Student: The target is ferrous iron transport protein A from Eubacteriales: MPLFKAKPGYTGHIKAVSGNEKIRKFLFTLGCSEGEEITLISILANNYIISVKESRYAIDGKMAKAIEIA

The starting antibody Fv, with heavy (HC) and light (LC) chains each numbered sequentially, is: VH: EVQLVQSGAEVKKPGSSVKVSCKASGGTFEDYTISWVRQAPGQGLEWMGVIGILIDTTNYAQKFQGRVTITADESTSTAYMELSSLRSEDTAVYYCARGPKNRGEGTFLYWGQGTLVTVSS VL: NFMLTQPHSVSESPGKTVTISCTRSSGSIESKNLQWYQQRPGSAPTTVIYEGSNRPSGVPDRFSGSIDSSSNSASLTISGLKTEDEADYYCQSYDLSLRSAVFGGGTKLTVL

Here is the predicted structure of the unmutated complex.
């Protein structure tokens, strides 16, 4: 399922990253690649606060839809 | 050798607009975010907003929402900040700033030289 | 929504060590989300510490950054003070919920 449908507190591994070339490049630069651990910390006003490779980022719903999890 | 070179000083009248440019060199322009930060005379640093160049997203400080527009042109590796409805309180040095490669939008590693904008009648 | 509080000024003699504090008002201070900028009079800011403790290339190792979770604060430490270190110093953190940068009020360092 896409990360966008997960609830805050989800921790798991990225199964795939979808979307166009720019979306994939953006997410890969944050460390969001297949097999990488990701945590959805919170959702605040359509900002998805994630943790990847020990760093926290705010991504929008479009980016969260592109991250496939378990 | 990352460099951010900004356009020259400007004198503007109240009610007008100003557009400041920030030309980046070194690295791949689209891999970065560009933030704009201003400093009024004798005051501290005040964040205005940011553009994520790769995915063309912007976010603005609430104080400037509706008056500021941040854009970028990938073909010239240049970011722009436009501030409208200028007041005397907008007199400041305006800086562009860029983070480390691909580290998101909240870290400033490189700074432009600054652009003085003076708003007076 | 948090503020970063710095002392207005600090001073110390050449060759000595100074520490500039930066305290976060609410929420926990994050070890990889705290930057320090140096601004000499009439000049643009330059980055001396990013992501808590990293120095950009060209910044001497006498500049160091640290985080103290118990006091919810960060520190910039400058050892072997030189007259050229006389500047304003700003801490900055990123507010993830607002996607915005928050600056401290700045600290004027005088080297006497």
């Amino acid at each position: 399922m896409p990360l966008f449908k997960a609830k805050p507190g989800y921790t798991g591994h990225i199964k795939a990253v979808s979307g166009n070339e720019k979306i994939r490049k953006f997410l890969f630069t944050l460390g969001c690649s297949e097999g990488e651990e990701i945590t959805l910390i919170s959702i605040l006003a359509n900002n998805y606060i994630i943790s990847v490779k020990e760093s926290r980022y705010a991504i929008d719903g479009k980016m969260a839809k592109a991250i496939e999890i378990a | 050798e990352v460099q951010l070179v900004q356009s020259g000083a400007e004198v503007k009248k109240p009610g007008s607009s100003v557009k400041v440019s920030c030309k980046a060199s070194g690295g791949t322009f689209e891999d970065y975010t560009i933030s704009w930060v201003r400093q009024a005379p004798g005051q501290g640093l005040e964040w205005m907003g940011v553009i994520g160049i790769l995915i063309d997203t912007t976010n603005y400080a609430q104080k400037f929402q509706g008056r500021v527009t941040i854009t970028a042109d990938e073909s010239t590796s240049t970011a722009y900040m436009e501030l409208s409805s200028l007041r005397s309180e907008d007199t400041a040095v305006y800086y562009c700033a860029r983070g480390p490669k691909n580290r998101g939008e909240g870290t400033f590693l490189y700074w432009g030289q600054g652009t003085l904008v003076t708003v007076s009648s | 929504n948090f503020m970063l509080t710095q002392p207005h000024s600090v001073s110390e003699s050449p060759g000595k060590t100074v520490t500039i504090s930066c305290t976060r008002s609410s929420g926990s201070i994050e070890s990889k989300n705290l930057q320090w900028y140096q601004q000499r009079p009439g000049s643009a800011p330059t980055t001396v510490i990013y992501e808590g403790s990293n120095r950009p290339s060209g910044v001497p190792d006498r500049f160091s950054g640290s985080i103290d979770s118990s006091s919810n604060s960060a520190s910039l430490t400058i050892s072997g003070l030189k007259t050229e270190d006389e500047a304003d110093y700003y801490c900055q953190s990123y507010d993830l919920s607002l996607r915005s940068a928050v600056f401290g009020g700045g600290t004027k360092l005088t080297v006497l």

Tutor: Every structure and change in binding here is a prediction, not a measurement.

Student: HC G52, in CDR-H2, has no steady target contact. Briefly, G52L and binding?

Tutor: A large predicted improvement, so this becomes the parent, the design that later swaps build on. Leucine packs against the target's helical F26, probably covering a hydrophobic surface that glycine leaves bare. LC L96, S97 and R99 also gain hydrogen bonds to the target.

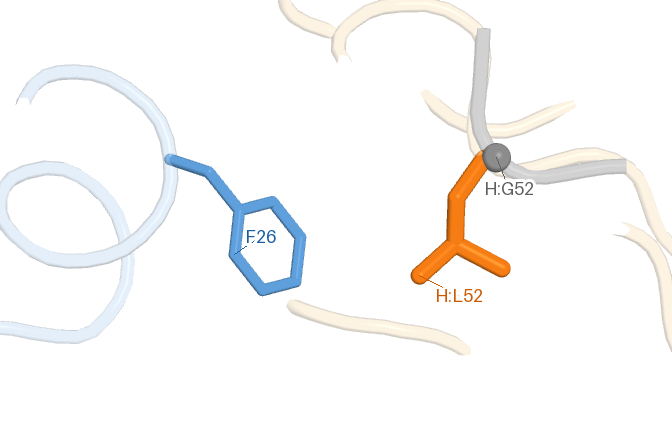
HC G52L beside target F26, with the old residue gray, the new orange and target residues blue. Here and below, any dashes link polar atoms that lie close in one sampled model; the description keeps to bonds found in a majority of the models.

Student: HC N102 rests against target T29, while LC N33 has no steady partner. How does binding shift with HC N102Q/LC N33E?

Tutor: Upward, by prediction, and both swaps enter the parent. HC Q102 brushes target T29, L30 and Y57. LC E33 takes over from LC E30 in a salt bridge with target R56, which now also lies near the like-charged LC R24. The new bridge may be better placed, but neither swap is tested alone.

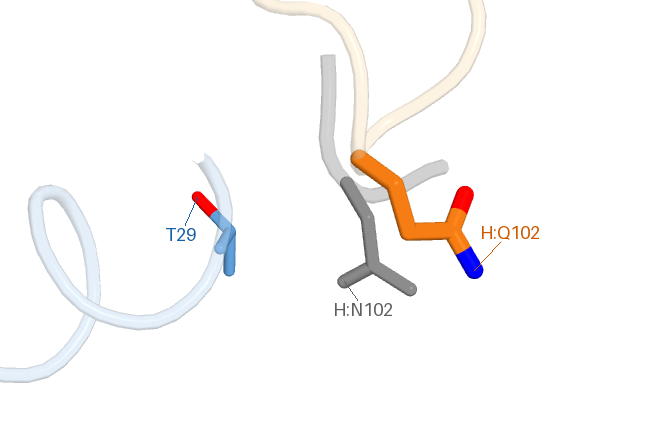
HC N102Q beside target T29.

Student: HC I55 packs against target F26 and M63, and HC Q102 has those light contacts. Is HC I55V/Q102K better, worse or the same?

Tutor: Worse, as modelled. Valine keeps both partners, while lysine only grazes target T29. Less hydrophobic bulk or a poorly accommodated charge could be responsible.

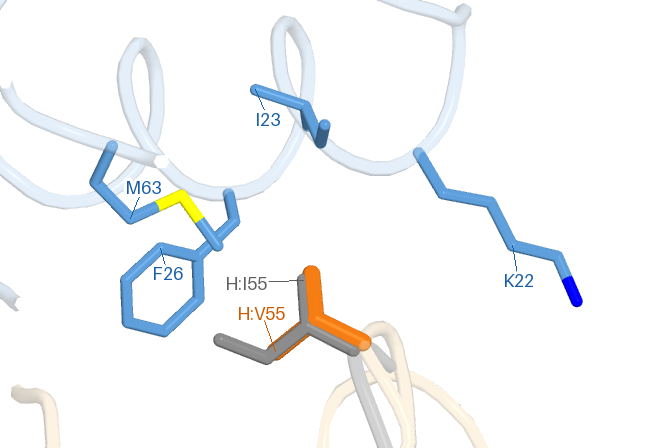
HC I55V with target K22, I23, F26 and M63.

Student: LC R99, in CDR-L3, lies against the target's strand residues N47 and A58, hydrogen bonding to the latter's backbone. Does R99W outperform the parent?

Tutor: No, it is predicted to fall far short. Tryptophan keeps the packing but loses the hydrogen bond, and LC L96 comes off target Y57. Bulk apparently cannot replace arginine's flexible, polar reach.

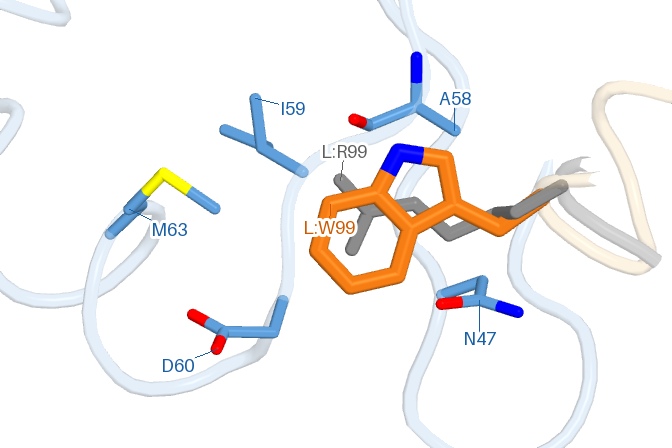
LC R99W with target N47, A58, I59, D60 and M63.

Student: Would the smaller LC R99L, at that same site, make the binder better?

Tutor: Probably not; predicted binding is far worse. Leucine packs only against target A58, and LC L96 again loses target Y57. Both replacements lack the backbone hydrogen bond, which suggests that it matters.

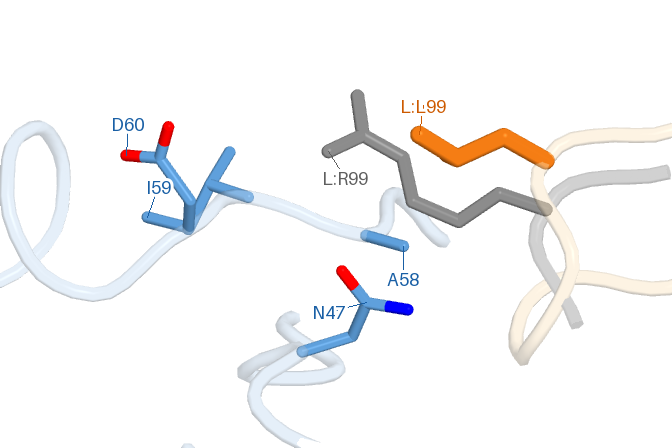
LC R99L with target N47, A58, I59 and D60.

Student: LC S97 skims target L44, N47 and I49. What does S97T do for binding?

Tutor: Little or nothing, by prediction, so the parent stays. LC T97 and L96 make backbone hydrogen bonds to target N47, but these bring no clear gain.

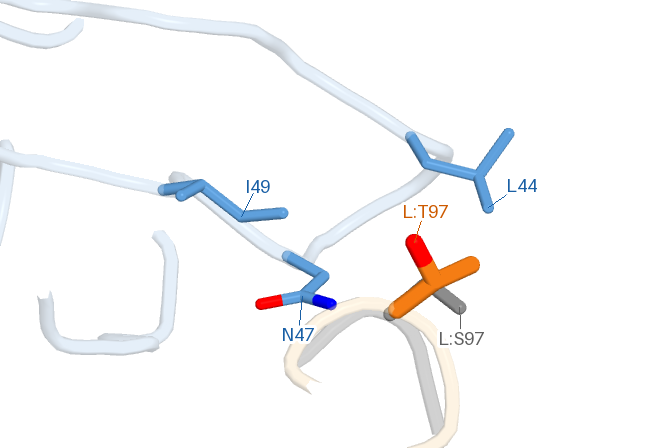
LC S97T with target L44, N47 and I49.

Student: HC L54 nestles against the target's helical K22, K25 and F26. Which way does binding move with L54Y?

Tutor: Sharply downward, as computed. Tyrosine retains only target F26. Leucine's compact branch probably fits between that ring and the lysines' hydrocarbon stems better than a long, flat side chain can.

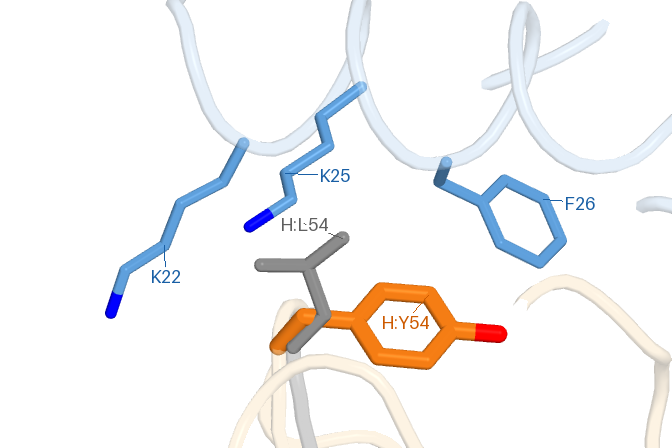
HC L54Y with target K22, K25 and F26.

Student: HC G104 grazes target L30 and Y57, and LC K32 grazes target E54 and S55. How does HC G104V/LC K32Y compare with the parent?

Tutor: Far worse in the prediction, with no reliable placement on the target. Valine may strain a loop that needs glycine, or the charge near target E54 may be missed, but there are no contacts to judge from.

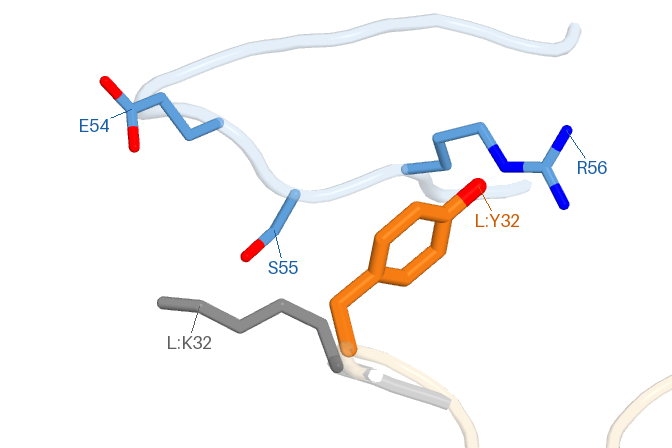
LC K32Y laid onto the parent's pose, with target E54, S55 and R56.

Student: HC E105 has no steady contact, while LC R99 holds target N47 and A58. Does HC E105P/LC R99K beat the parent?

Tutor: No, it is expected to bind far less well, and its pose is uncertain. Keeping the positive charge is not enough in this pairing, though proline could be distorting CDR-H3 independently.

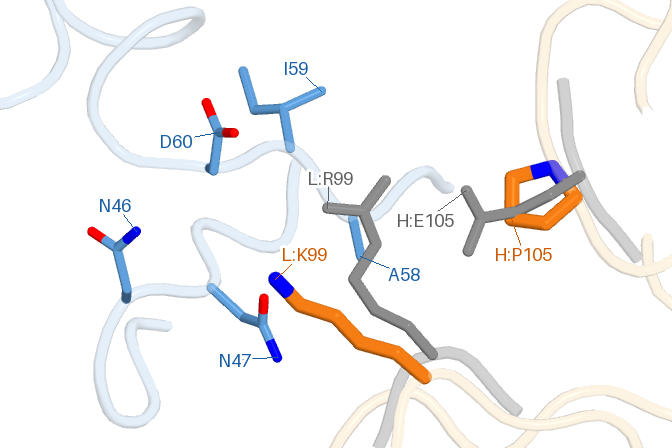
HC E105P/LC R99K laid onto the parent's pose, with target N46, N47, A58, I59 and D60.

Student: HC E30, in CDR-H1, has no steady partner in this parent. Would E30W help?

Tutor: Probably not; modelled binding is worse. Tryptophan merely brushes target K25. Glutamate may offer a general attraction to the nearby target lysines even without a fixed salt bridge.

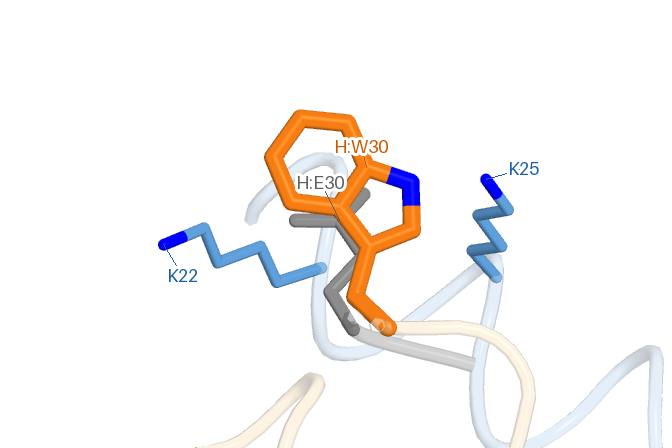
HC E30W with target K22 and K25.

Student: HC L54 sits on target K22, K25 and F26, and HC R103 lightly meets target S55 and Y57. HC L54E/R103F and binding?

Tutor: Greatly impaired, by prediction, with no dependable pose. A carboxylate probably suits the target's F26 poorly despite the neighboring lysines, although the second swap may contribute.

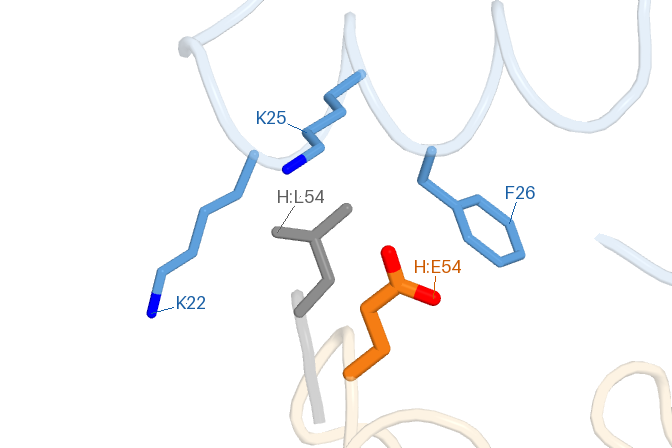
HC L54E with target K22, K25 and F26.

Student: With HC E30 unpaired and HC I55 against target F26 and M63, how does HC E30P/I55Q shift binding?

Tutor: Far downward, as modelled. Proline makes no steady contact and glutamine keeps both partners, so the contacts don't explain it. A polar amide on a hydrophobic patch, lost charge or a stiffened loop might.

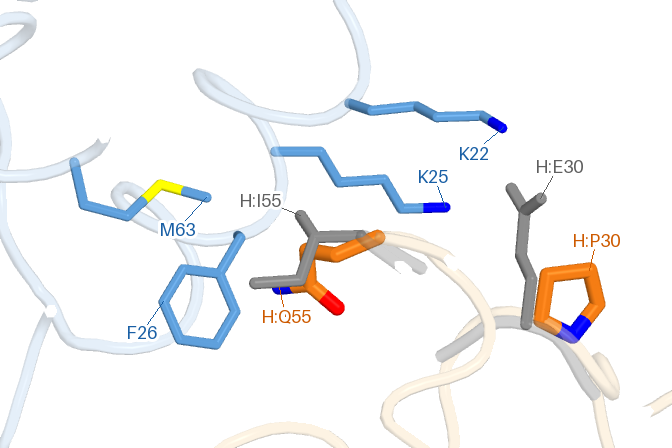
HC E30P/I55Q with target K22, K25, F26 and M63.

Student: LC L96 lies across the target's strand residues I49, R56, Y57 and A58. Is L96T better, worse or the same?

Tutor: Far worse, as computed, and no convincing pose emerges. Threonine is shorter and more polar, so it probably cannot cover that surface.

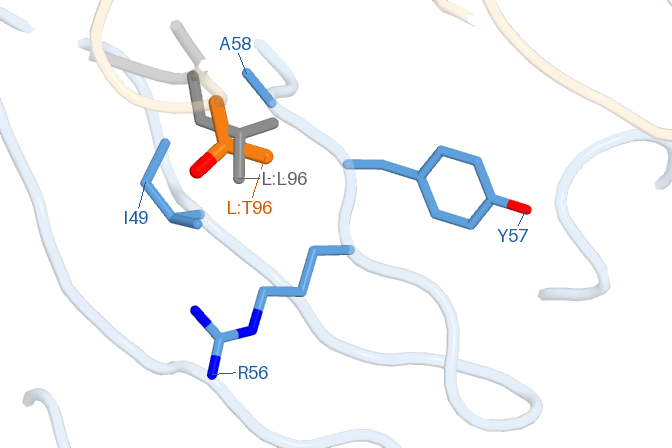
LC L96T with target I49, R56, Y57 and A58.

Student: HC L52 presses on target F26, and HC R103 skims target S55 and Y57. Does HC L52Y/R103H outperform the parent?

Tutor: No, it is predicted to underperform badly. Tyrosine still meets target F26, histidine has no steady contact, and LC S97 gains packing against target L44. An oversized ring or the loss of arginine's reach could be the cost.

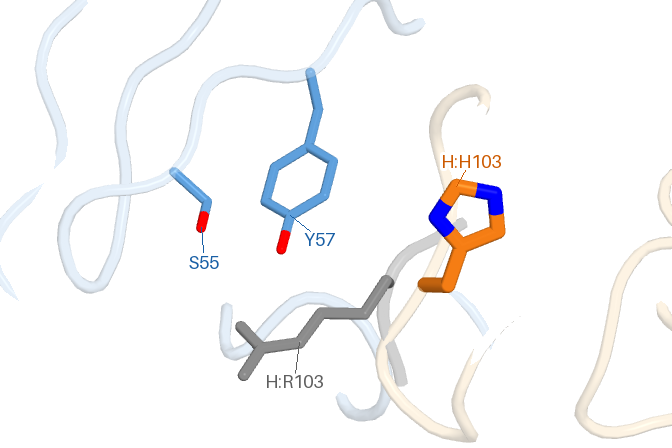
HC R103H with target S55 and Y57.

Student: Back at HC L54, against target K22, K25 and F26, would L54R be an improvement?

Tutor: Probably not; predicted binding is far worse, with no trustworthy pose. The target lysines may repel arginine. With the tyrosine and glutamate variants, this points to a need for compact hydrophobic packing.

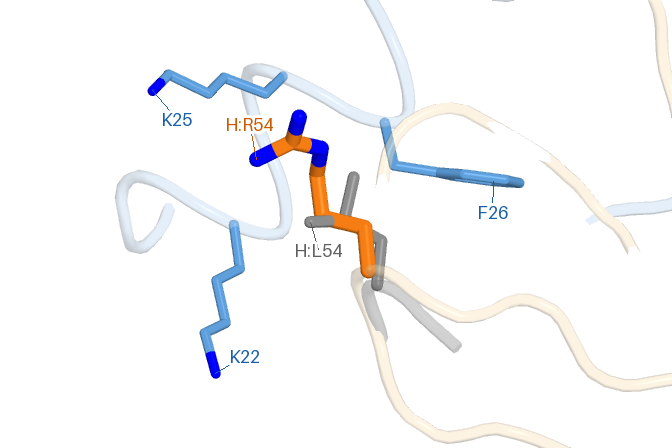
HC L54R with target K22, K25 and F26.

Student: And LC L96Y, enlarging the residue that covers target I49, R56, Y57 and A58?

Tutor: It greatly impairs predicted binding. Tyrosine keeps those partners and adds a backbone hydrogen bond to target N47, while LC K32 and S97 gain contacts too. However, LC E33 loses its salt bridge with target R56, which also parts from LC R24. The ring may disturb that arginine, outweighing the gains.

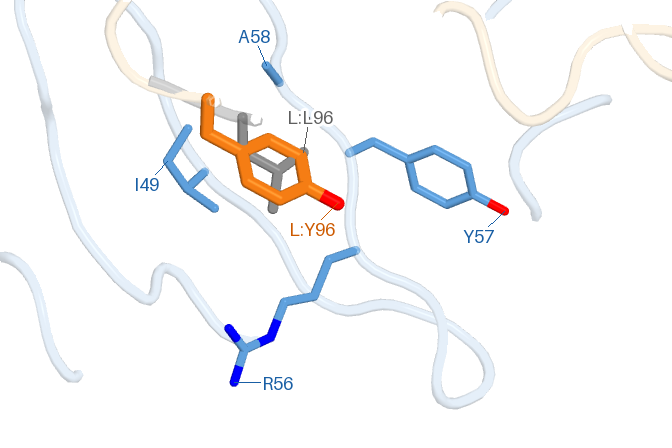
LC L96Y with target I49, R56, Y57 and A58.

Student: HC E30R reverses the charge of that unpaired glutamate. Does binding shift?

Tutor: It shifts downward in the prediction. Arginine only grazes target K22, though HC R103 gains a hydrogen bond to target Y57. As with tryptophan, giving up negative charge near the lysines seems costly.

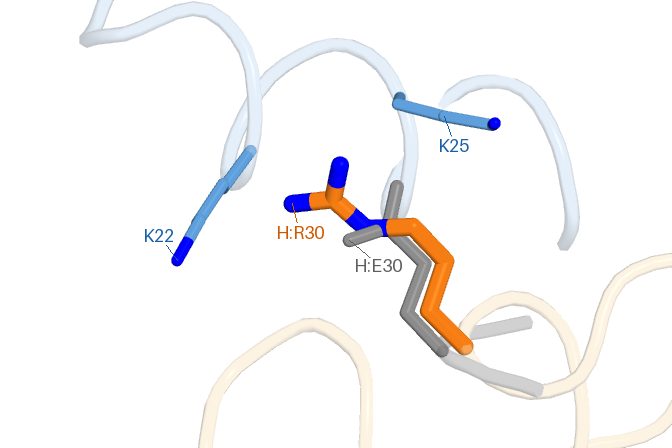
HC E30R with target K22 and K25.

Student: HC K101, in CDR-H3, just reaches target T29. Is K101I better, worse or the same?

Tutor: Better, as modelled, and it is carried forward. Isoleucine packs against target F26 and T29. HC E30 gains a salt bridge with target K22, and HC Q102 settles against target L30 and Y57, although LC L96 leaves that tyrosine. The swap probably extends the hydrophobic cover while removing positive charge near a lysine-bearing helix.

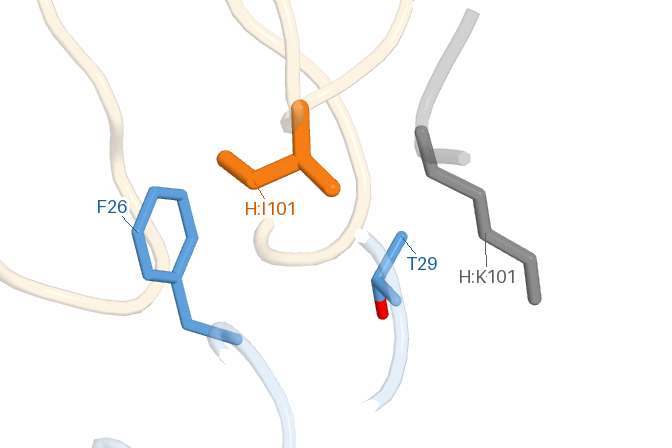
HC K101I with target F26 and T29, the old binder laid onto the new pose.

Student: Which design is best overall?

Tutor: The one carrying HC G52L/K101I/N102Q and LC N33E, which has a confidently modelled interface and is predicted to bind far better than the start: VH: EVQLVQSGAEVKKPGSSVKVSCKASGGTFEDYTISWVRQAPGQGLEWMGVILILIDTTNYAQKFQGRVTITADESTSTAYMELSSLRSEDTAVYYCARGPIQRGEGTFLYWGQGTLVTVSS VL: NFMLTQPHSVSESPGKTVTISCTRSSGSIESKELQWYQQRPGSAPTTVIYEGSNRPSGVPDRFSGSIDSSSNSASLTISGLKTEDEADYYCQSYDLSLRSAVFGGGTKLTVL

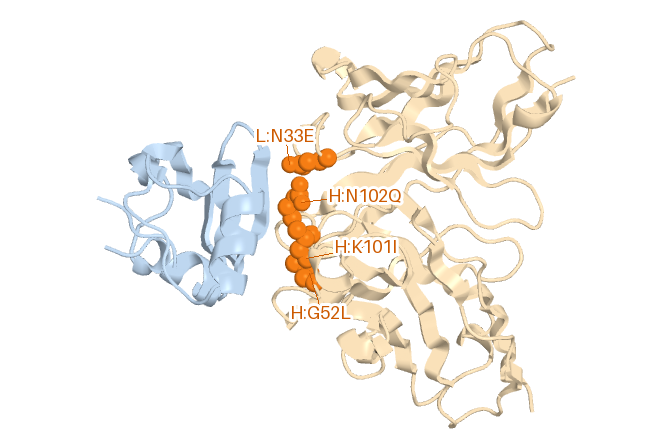
The final complex, with the target pale blue, the binder pale orange and side chains that differ from the start as orange spheres.

Student: What does this target want from a binder?

Tutor: On the helix, the predictions favor aliphatic side chains around target F26: leucines at HC 52 and 54, and isoleucines at HC 55 and 101. Beside them, acidic HC E30 and D31 pair with target K22 and K25, while HC Q102 spans from the helix to target Y57.

On the strands, they favor leucine at LC 96 for packing and arginine at LC 99 for hydrogen bonds, which in the best design reach target N47 and the backbone of N46 and I59. Glutamate at LC 33 appears to suit target R56, though its benefit is never separated from that of HC Q102.

They disfavor tyrosine at HC 54 or LC 96, charge at HC 54, threonine at LC 96, hydrophobic replacements at LC 99, and losing the acid at HC 30. Matching size and chemistry seems to matter more than simply adding contacts.